Student: The target is a DUF4440 domain-containing protein from Streptomyces.

Target sequence: MSDGHHDGGRDPAVDAAIEAELWLLDPEVRASPELTGALLHPGFHEFGASGRHWDRASIIASLAATPEPGARPFAVSHLKGVRLAPDLVHLTFDTESNGRRAHRSSLWRRDTEGGDWLLYFHQATPFGDTDR

Starting nanobody sequence: QWQLVESGGGLVQAGGSLRLSCTASGFTYSLNHMGWYRQTAGNEREWVAFITRAEKTYYADSVKGRFTISRDNAKNTVYLQMNSLKPEDTAVYYCATVALTDYEFGIYEYYWGQGTPVTVSS

The two are predicted to dock like this:
């Protein structure tokens, strides 16, 4: 019997969400309120790596207030995506930036058929190498 | 294997126009979001225009009203129409996307073209 989880075929929705997530990690996108806003759902919120809760307006303002041109992008690993529903993709991945590591979870939504996938929820959980 | 090729750059007088093209080849999938960037010597690359898969468009303030980004998904091509060019628009222009580069390991990477130089003289 197969394992009951079939990721053998590519899902265009998962691919689209992954590509959008990586765009959102780009430093130049993050410095731009317009581009950041283009990728965030109107109802977006997150629990950041510091434990702080952010909504769409506050994260856009925070990123714009502290732009660092040429800032080192996040190093991404263990990126996986699952289509949980016709309009919902769940991504999990790890990041490293400035020596800090985090497990990350993102929920991407598409409110209209043919529209873009938008980030609805994000959570980061800092972790250390010795936990295993 | 992904390849992005920009074309259409060149020398033009201020007030003139150029149309840049960015064609993706080696892809088996439709392009996702695409961006145009530019860079002058000794400076960091600057975002210029962005187009989503659903064809929503976004522009840096410095080019709004003068530049127009568009796409033709049947040709895997993105265009940047640059009008009312100024000497300050002189730069090497690059297109960029995120694409799957290793299907078996699920590796996605930023892809950048080689760039097309644009020079706007007074």
């Amino acid at each position: 019997m197969s394992d009951g989880h079939h990721d053998g075929g590519r899902d265009p929705a998962v691919d689209a969400a992954i590509e959008a997530e990586l765009w959102l990690l780009d430093p130049e996108v993050r410095a731009s309120p317009e581009l950041t806003g283009a990728l965030l759902h109107p109802g977006f919120h997150e629990f950041g790596a510091s434990g702080r809760h952010w909504d769409r307006a506050s994260i856009i303002a925070s990123l714009a207030a502290t732009p660092e041109p040429g800032a080192r992008p996040f190093a991404v690993s263990h990126l996986k995506g699952v289509r949980l529903a016709p309009d919902l993709v769940h991504l999990t991945f790890d990041t490293e930036s400035n020596g800090r590591r985090a497990h990350r979870s993102s929920l991407w939504r598409r409110d209209t058929e043919g529209g873009d996938w938008l980030l609805y929820f994000h959570q980061a959980t800092p972790f250390g190498d010795t936990d295993r | 294997q992904w390849q992005l090729v920009e074309s259409g750059g060149g020398l033009v007088q201020a007030g003139g126009s150029l149309r840049l093209s960015c064609t993706a080849s080696g892809f088996t999938y439709s392009l996702n979001h695409m961006g145009w960037y530019r860079q002058t010597a000794g400076n960091e690359r600057e975002w210029v225009a962005f187009i989503t898969r659903a064809e929503k468009t976004y522009y840096a303030d410095s080019v709004k009203g003068r530049f127009t980004i568009s796409r033709d998904n049947a040709k895997n091509t993105v265009y940047l129409q640059m009008n009312s060019l100024k000497p300050e628009d002189t730069a090497v222009y690059y297109c960029a996307t995120v694409a799957l580069t290793d299907y078996e390991f699920g590796i996605y990477e930023y892809y950048w073209g080689q760039g097309t130089p644009v020079t706007v003289s007074s």

Tutor: All structures here, and the effect of every edit, are computed predictions rather than measurements.

Student: Numbering sequentially along each chain, what does Ala99→Ser + Tyr103→Phe do in the binder's CDR3?

Tutor: It comes out far behind the starting design in the prediction. Ala99 only grazes target Glu19, while Tyr103 lies against target Arg10 and hydrogen-bonds to the backbone of target Gly8. Phenylalanine lacks the hydroxyl for that bond, but the design has no reliable placement, and neither edit can be blamed separately.

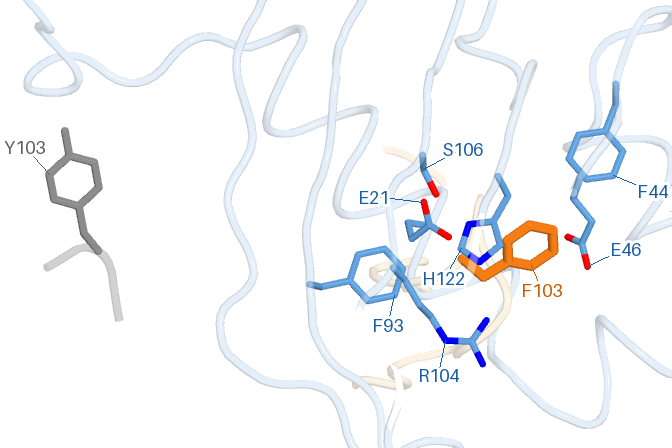
Tyr103→Phe overlaid on the earlier pose, with the old side chain gray, the new one orange, and target residues including Glu21, Phe93 and Arg104 blue. In every panel, a dashed line is a polar contact in that particular model; the text counts only contacts that most of the models share.

Student: What about Asn32→Phe in CDR1?

Tutor: The modelled interface deteriorates sharply. Asn32 hydrogen-bonds to target Glu19 and the backbone of target Ala16, both in a helix. A phenyl ring can make neither bond, though the new pose is too uncertain to show what it does instead.

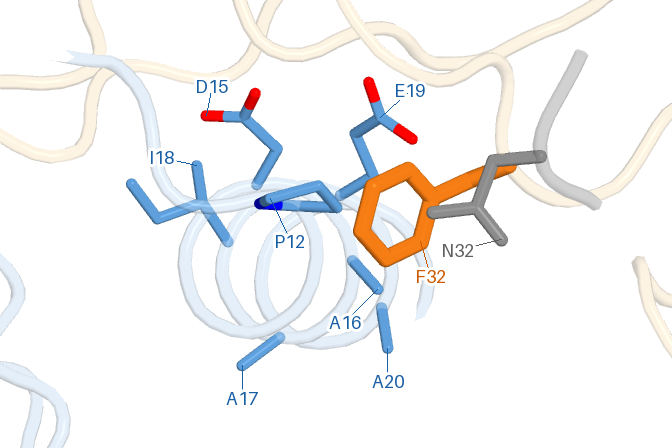
Asn32→Phe overlaid on the earlier pose, with target Asp15, Ala16, Glu19 and Ala20.

Student: And Tyr103→Thr?

Tutor: It is predicted to be strongly deleterious, and no dependable pose emerges. Threonine keeps a hydroxyl, but it is probably too short to replace tyrosine against target Gly8 and Arg10. The starting design remains the baseline.

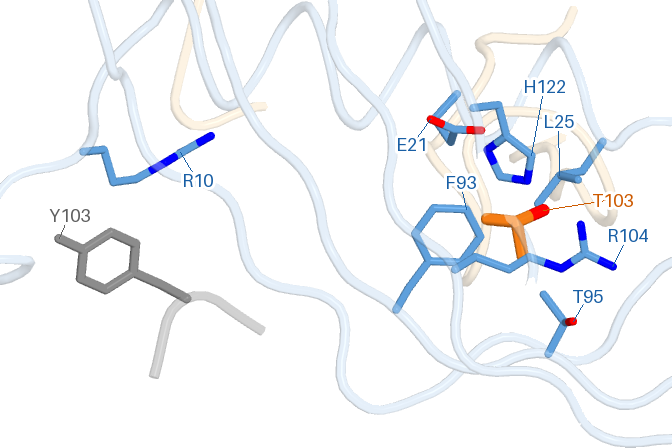
Tyr103→Thr overlaid on the earlier pose, with target Arg10, Glu21 and Leu25.

Student: How does Phe105→Arg, also in CDR3, fare?

Tutor: It comes out far ahead in the prediction and becomes the baseline. Neither side chain holds a consistent contact with the target, although binder Tyr108 gains packing against target Asp15. A charged residue may suit this loop position better than a greasy ring, but the contacts don't explain so large a gain.

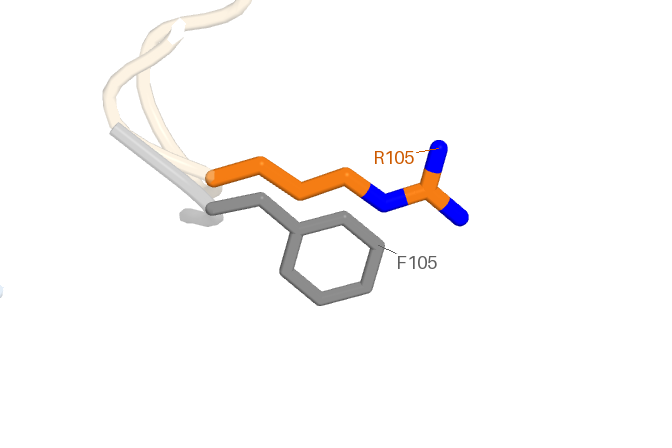
Phe105→Arg, with no target residue near enough to draw.

Student: With Arg105 carried forward, what does Asn32→Phe + Tyr108→Phe do?

Tutor: This design is expected to be a much weaker binder. In CDR3, Tyr108 hydrogen-bonds to target Asp15 and rests against it and target Ile18, Glu19 and Leu22. The binder shifts, and Phe108 keeps only Leu22. Phe32 still touches Glu19 but loses asparagine's hydrogen bonds. Both edits remove polar groups facing an acidic helix, so either could contribute.

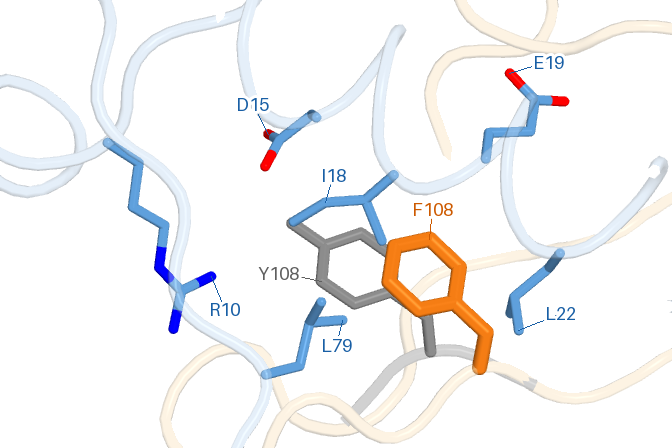
Tyr108→Phe with target Asp15, Ile18, Glu19 and Leu22.

Student: And Asn32→Phe alone on this baseline?

Tutor: It falls far behind in the prediction. Position 32 loses its hydrogen bonds to target Ala16 and Glu19, and the unedited binder Tyr108 comes away from target Asp15 and Glu19. In this background, the bulky ring seems to disturb more than its own contacts.

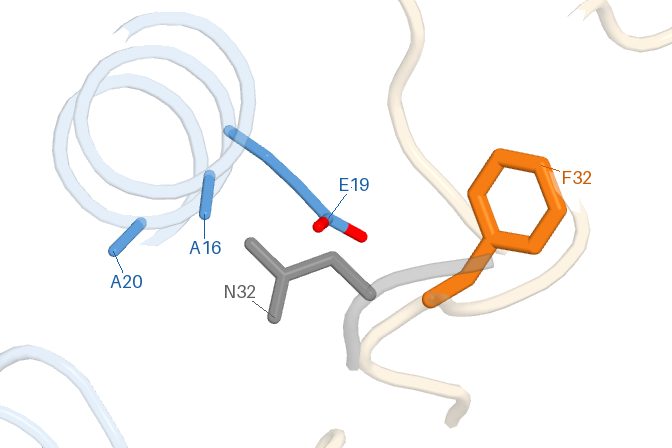
Asn32→Phe with target Ala16, Glu19 and Ala20.

Student: What happens with Val98→Ala + Leu100→Ile in CDR3?

Tutor: The modelled interface deteriorates greatly. Val98 sits against target Glu19, Leu22 and Trp23, and the smaller alanine no longer reaches Trp23. Ile100 loses leucine's contact with target Arg10. Binder Tyr108 also leaves target Asp15 and Glu19, while binder Arg53 approaches the likewise positive target Arg110. Thinner hydrophobic packing is a plausible cause, though the edits aren't separated.

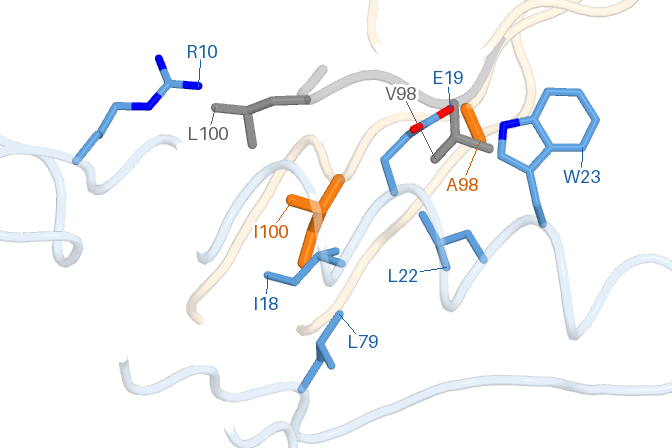
Val98→Ala + Leu100→Ile with target Arg10, Glu19, Leu22 and Trp23.

Student: What does Asn32→Ser do?

Tutor: It is predicted to be neutral, so the baseline stays. Serine touches target Glu19 without asparagine's hydrogen bonds, and binder Arg53 picks up a salt bridge to that glutamate, which may compensate. The amide's bonds evidently aren't indispensable.

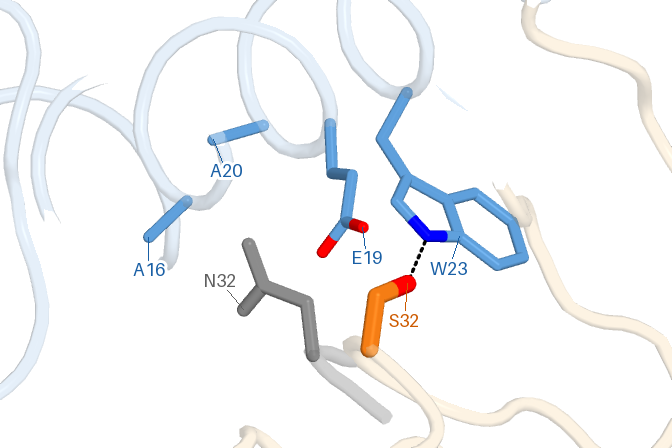
Asn32→Ser with target Ala16, Glu19, Ala20 and Trp23.

Student: And Ala54→Val + Tyr110→Trp?

Tutor: The prediction is about level, and neither edit is kept. In CDR2, Val54 touches the target loop at Gly115 and Asp116, but the backbone hydrogen bonds from binder positions 53 and 54 to Asp116 disappear. In CDR3, Trp110 lies against target Trp23 and Asp26 as tyrosine does, suggesting room for either ring.

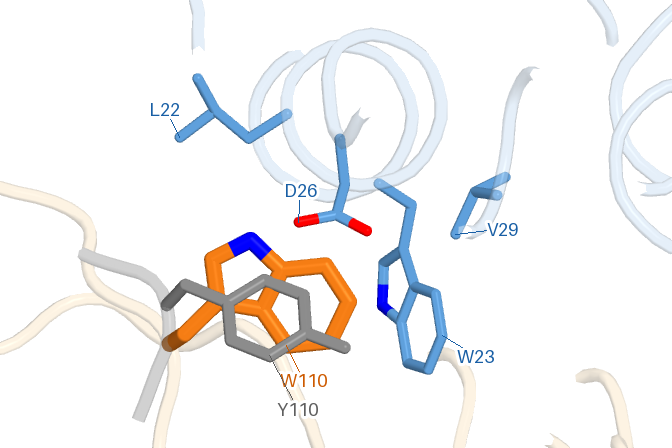
Tyr110→Trp with target Leu22, Trp23, Asp26 and Val29.

Student: How about Tyr103→Glu + Tyr108→Phe?

Tutor: That is a far poorer predicted binder. In this baseline Tyr103 leans on target Asp7 and Arg10, and glutamate trades that for a salt bridge with Arg10. Phe108 keeps tyrosine's packing and adds target His6, but cannot hydrogen-bond to target Asp15. The new charge pair apparently doesn't make up for the lost ring, the lost hydroxyl, or both.

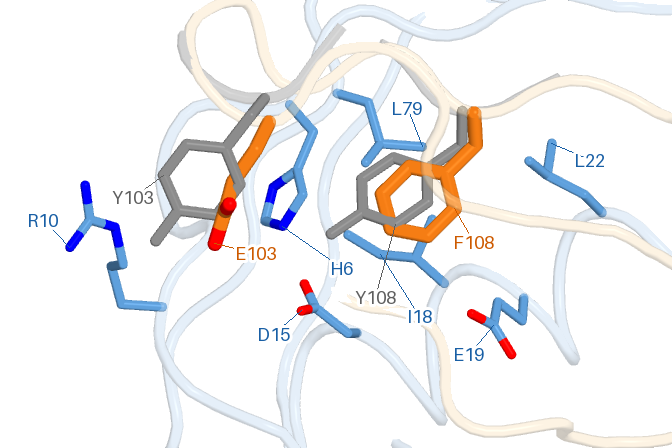
Tyr103→Glu + Tyr108→Phe with target His6, Arg10, Asp15 and Leu22.

Student: What about Tyr108→Asn?

Tutor: It is predicted to be highly deleterious. Of tyrosine's partners, asparagine retains only target Leu22. The pose moves, parting binder Val98 from target Glu19 and breaking the salt bridge between framework Lys64 and target Glu34. A small polar side chain probably cannot span the helix face as tyrosine does.

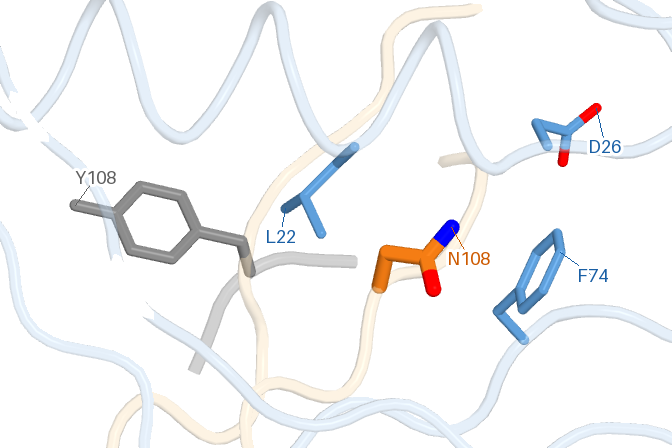
Tyr108→Asn, with the old binder overlaid on the new pose beside target Leu22, Asp26 and Phe74.

Student: And Leu100→Tyr?

Tutor: It comes out behind in the prediction. Position 100 moves from target Arg10 to the hydrophobic target Ile18 and Leu79. Meanwhile binder Val98 loses target Glu19, and binder Tyr108 loses target Asp15. The larger ring may make its contacts at its neighbours' expense.

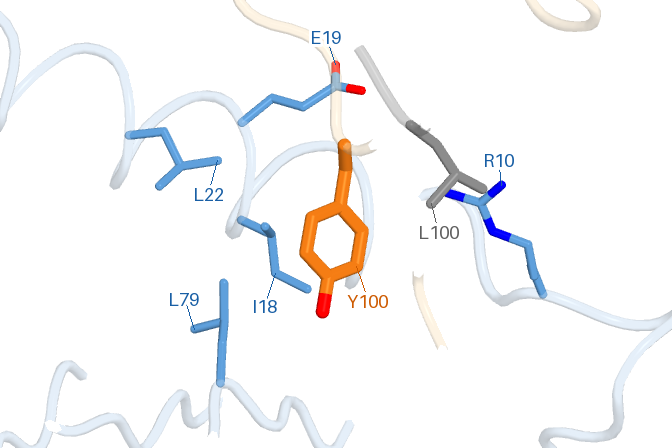
Leu100→Tyr with target Arg10, Ile18 and Leu79.

Student: What does Asn32→Phe + Tyr110→Trp give?

Tutor: The modelled interface improves, and this becomes the baseline. Phe32 gives up asparagine's hydrogen bonds and just brushes target Glu19, while Trp110 keeps target Trp23 and Asp26. The binder resettles, bringing its Trp47, Phe50 and Leu100 against target Glu34, Ala38 and Ile18, respectively. Binder Tyr108 lets go of target Asp15, and binder Val98 of Glu19.

Phe32 alone is strongly deleterious in the same background, so its predicted effect depends on Trp110. Perhaps the pair favors a pose in which added packing outweighs the lost hydrogen bonds.

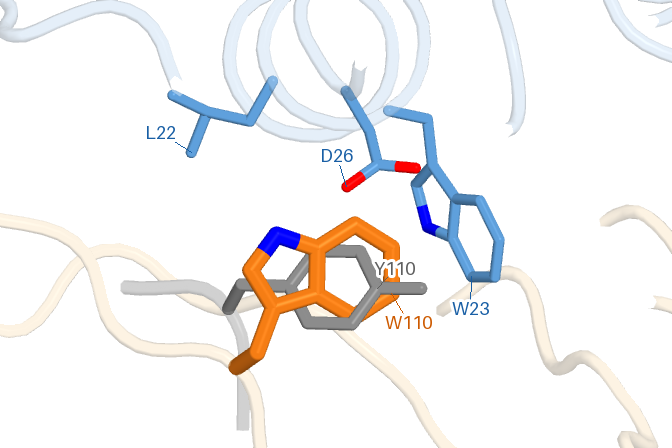
Tyr110→Trp with target Leu22, Trp23 and Asp26.

Student: The baseline now carries Phe32, Arg105 and Trp110. What about His33→Leu + Tyr103→Glu?

Tutor: It is expected to bind much more weakly. In CDR1, Leu33 preserves histidine's backbone hydrogen bond to target Glu19 and its packing against target Trp23. Tyr103 now rests on target Ile18 and bonds to the backbone of target Gly81, whereas Glu103 holds neither. The pose also changes, separating binder Trp47, Phe50 and Thr52 from target Glu34, Ala38 and a hydrogen bond with Asp116, respectively. Glutamate looks ill suited beside Ile18, but Leu33 may share responsibility.

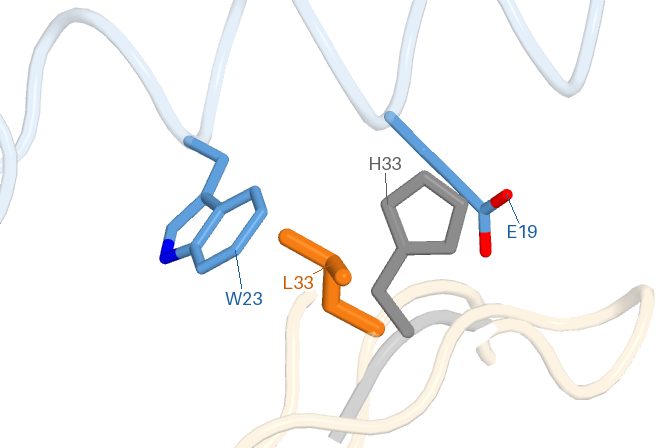
His33→Leu, with the old binder overlaid on the new pose beside target Glu19 and Trp23.

Student: And Tyr58→Arg + Thr97→Phe?

Tutor: That design lands far behind in the prediction, with no trustworthy pose. Tyr58 in CDR2 covers target Ala38, and Thr97 in CDR3 skims target Glu19 and Trp23. Arginine may suit that nonpolar spot poorly, or phenylalanine may crowd the interface, but both ideas are conjecture.

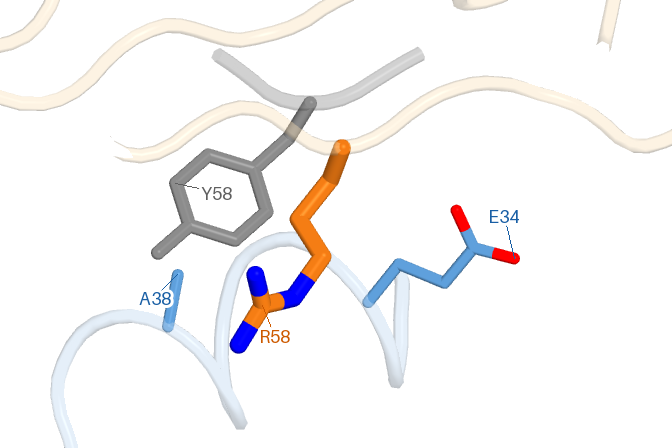
Tyr58→Arg with target Glu34 and Ala38.

Student: How does Thr57→Pro + Arg105→Lys fare?

Tutor: It is a better predicted binder, and both edits join the baseline. Position 57 in CDR2 has no lasting target contact before or after. Arg105 grazes target Val76, Ser77 and His78, and lysine grazes just Val76 and Ser77. Binder His33 gains packing against target Glu19. Proline might stiffen the backbone, but the contacts explain little, and neither edit can be credited alone.

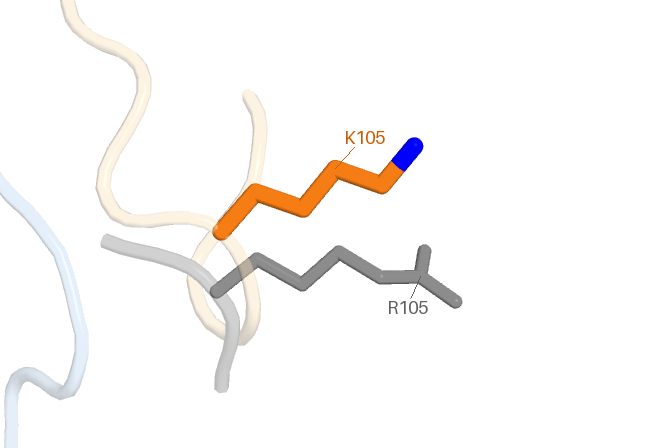
Arg105→Lys, with no target residue near enough to draw.

Student: What about Tyr29→Phe + Tyr103→Glu?

Tutor: The modelled interface deteriorates severely. Neither ring at position 29 in CDR1 steadily engages the target. Glu103 loses tyrosine's packing against target Ile18 and scarcely reaches target His78 and Leu79. Binder Trp110 gains a hydrogen bond to target Asp26 and contact with target Val29, but binder Arg53 loses its salt bridge to target Glu19. Suspicion again falls on Glu103, although it isn't isolated.

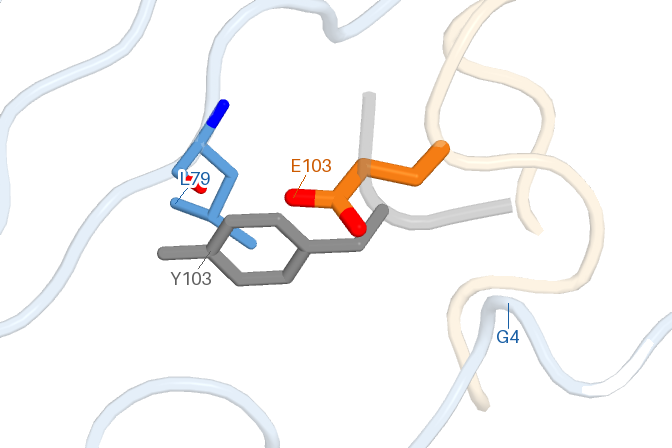
Tyr103→Glu, with the old binder overlaid on the new pose beside target Gly4 and Leu79.

Student: And Tyr29→Glu?

Tutor: It is predicted to be strongly deleterious. Neither residue keeps a stable target contact, yet the binder repositions. Its Phe32, His33 and Tyr37 gain contacts with target Ile18, Leu22 and Asp26, while its Trp47 loses target Glu34 and its Phe50 loses target Leu35 and Ala38. The charge may be unwelcome near the target's acidic N-terminal stretch, or tyrosine may support CDR1's shape; direct contacts don't settle it.

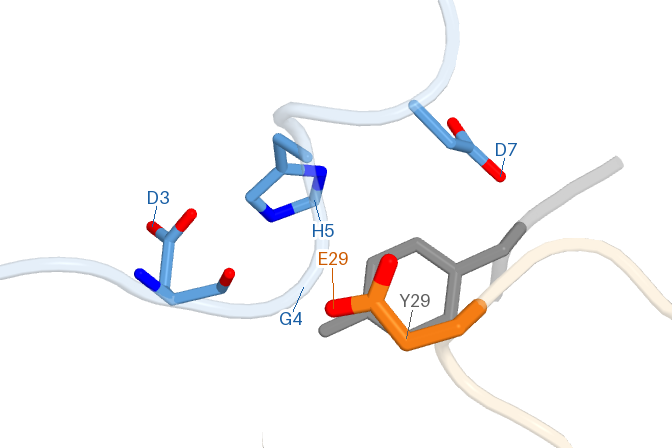
Tyr29→Glu, with the old binder overlaid on the new pose beside target Asp3, Gly4, His5 and Asp7.

Student: Which design is best overall?

Tutor: The one carrying Asn32→Phe + Thr57→Pro + Phe105→Lys + Tyr110→Trp. It comes out far ahead of the start in the prediction, with a confidently modelled interface.

Its sequence: QWQLVESGGGLVQAGGSLRLSCTASGFTYSLFHMGWYRQTAGNEREWVAFITRAEKPYYADSVKGRFTISRDNAKNTVYLQMNSLKPEDTAVYYCATVALTDYEKGIYEWYWGQGTPVTVSS

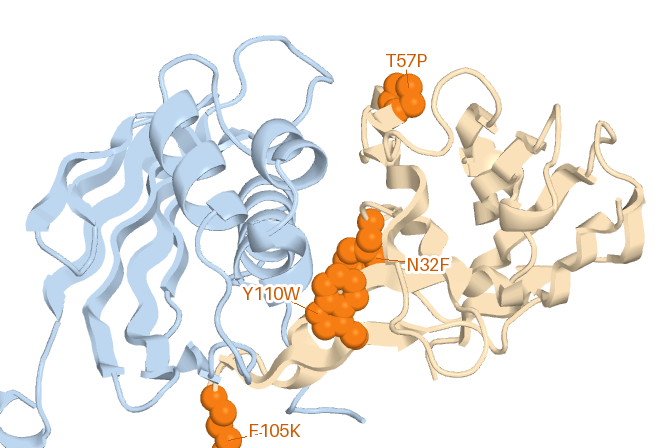
The whole final complex, with the target pale blue, the binder pale orange, and side chains that differ from the start as orange spheres.

Student: So what does this target want from a binder?

Tutor: The predictions favor hydrophobic and aromatic cover for the target helix bearing Ile18, Leu22 and Trp23. Binder Leu100 and Tyr103 meet Ile18, binder Val98 and Tyr108 meet Leu22, and binder His33, Phe50, Val98 and Trp110 surround Trp23. The binder's aromatic Trp47, Phe50 and Tyr58 extend that cover to target Leu35 and Ala38.

They also favor polar partners around this patch. Target Glu19 takes a salt bridge from binder Arg53 and a backbone hydrogen bond from binder His33. Target Asp116 bonds to binder Thr52 and the backbone of binder Ala54, and the backbone of target Phe74 bonds to binder Tyr108. At binder position 105, a positive side chain is preferred to phenylalanine despite little contact.

The predictions argue against replacing binder Tyr103 or Tyr108, since every design doing so falls far behind, and against glutamate at binder position 29 or tyrosine at 100. Binder Phe32 is favored only alongside Trp110, so those positions are best judged together.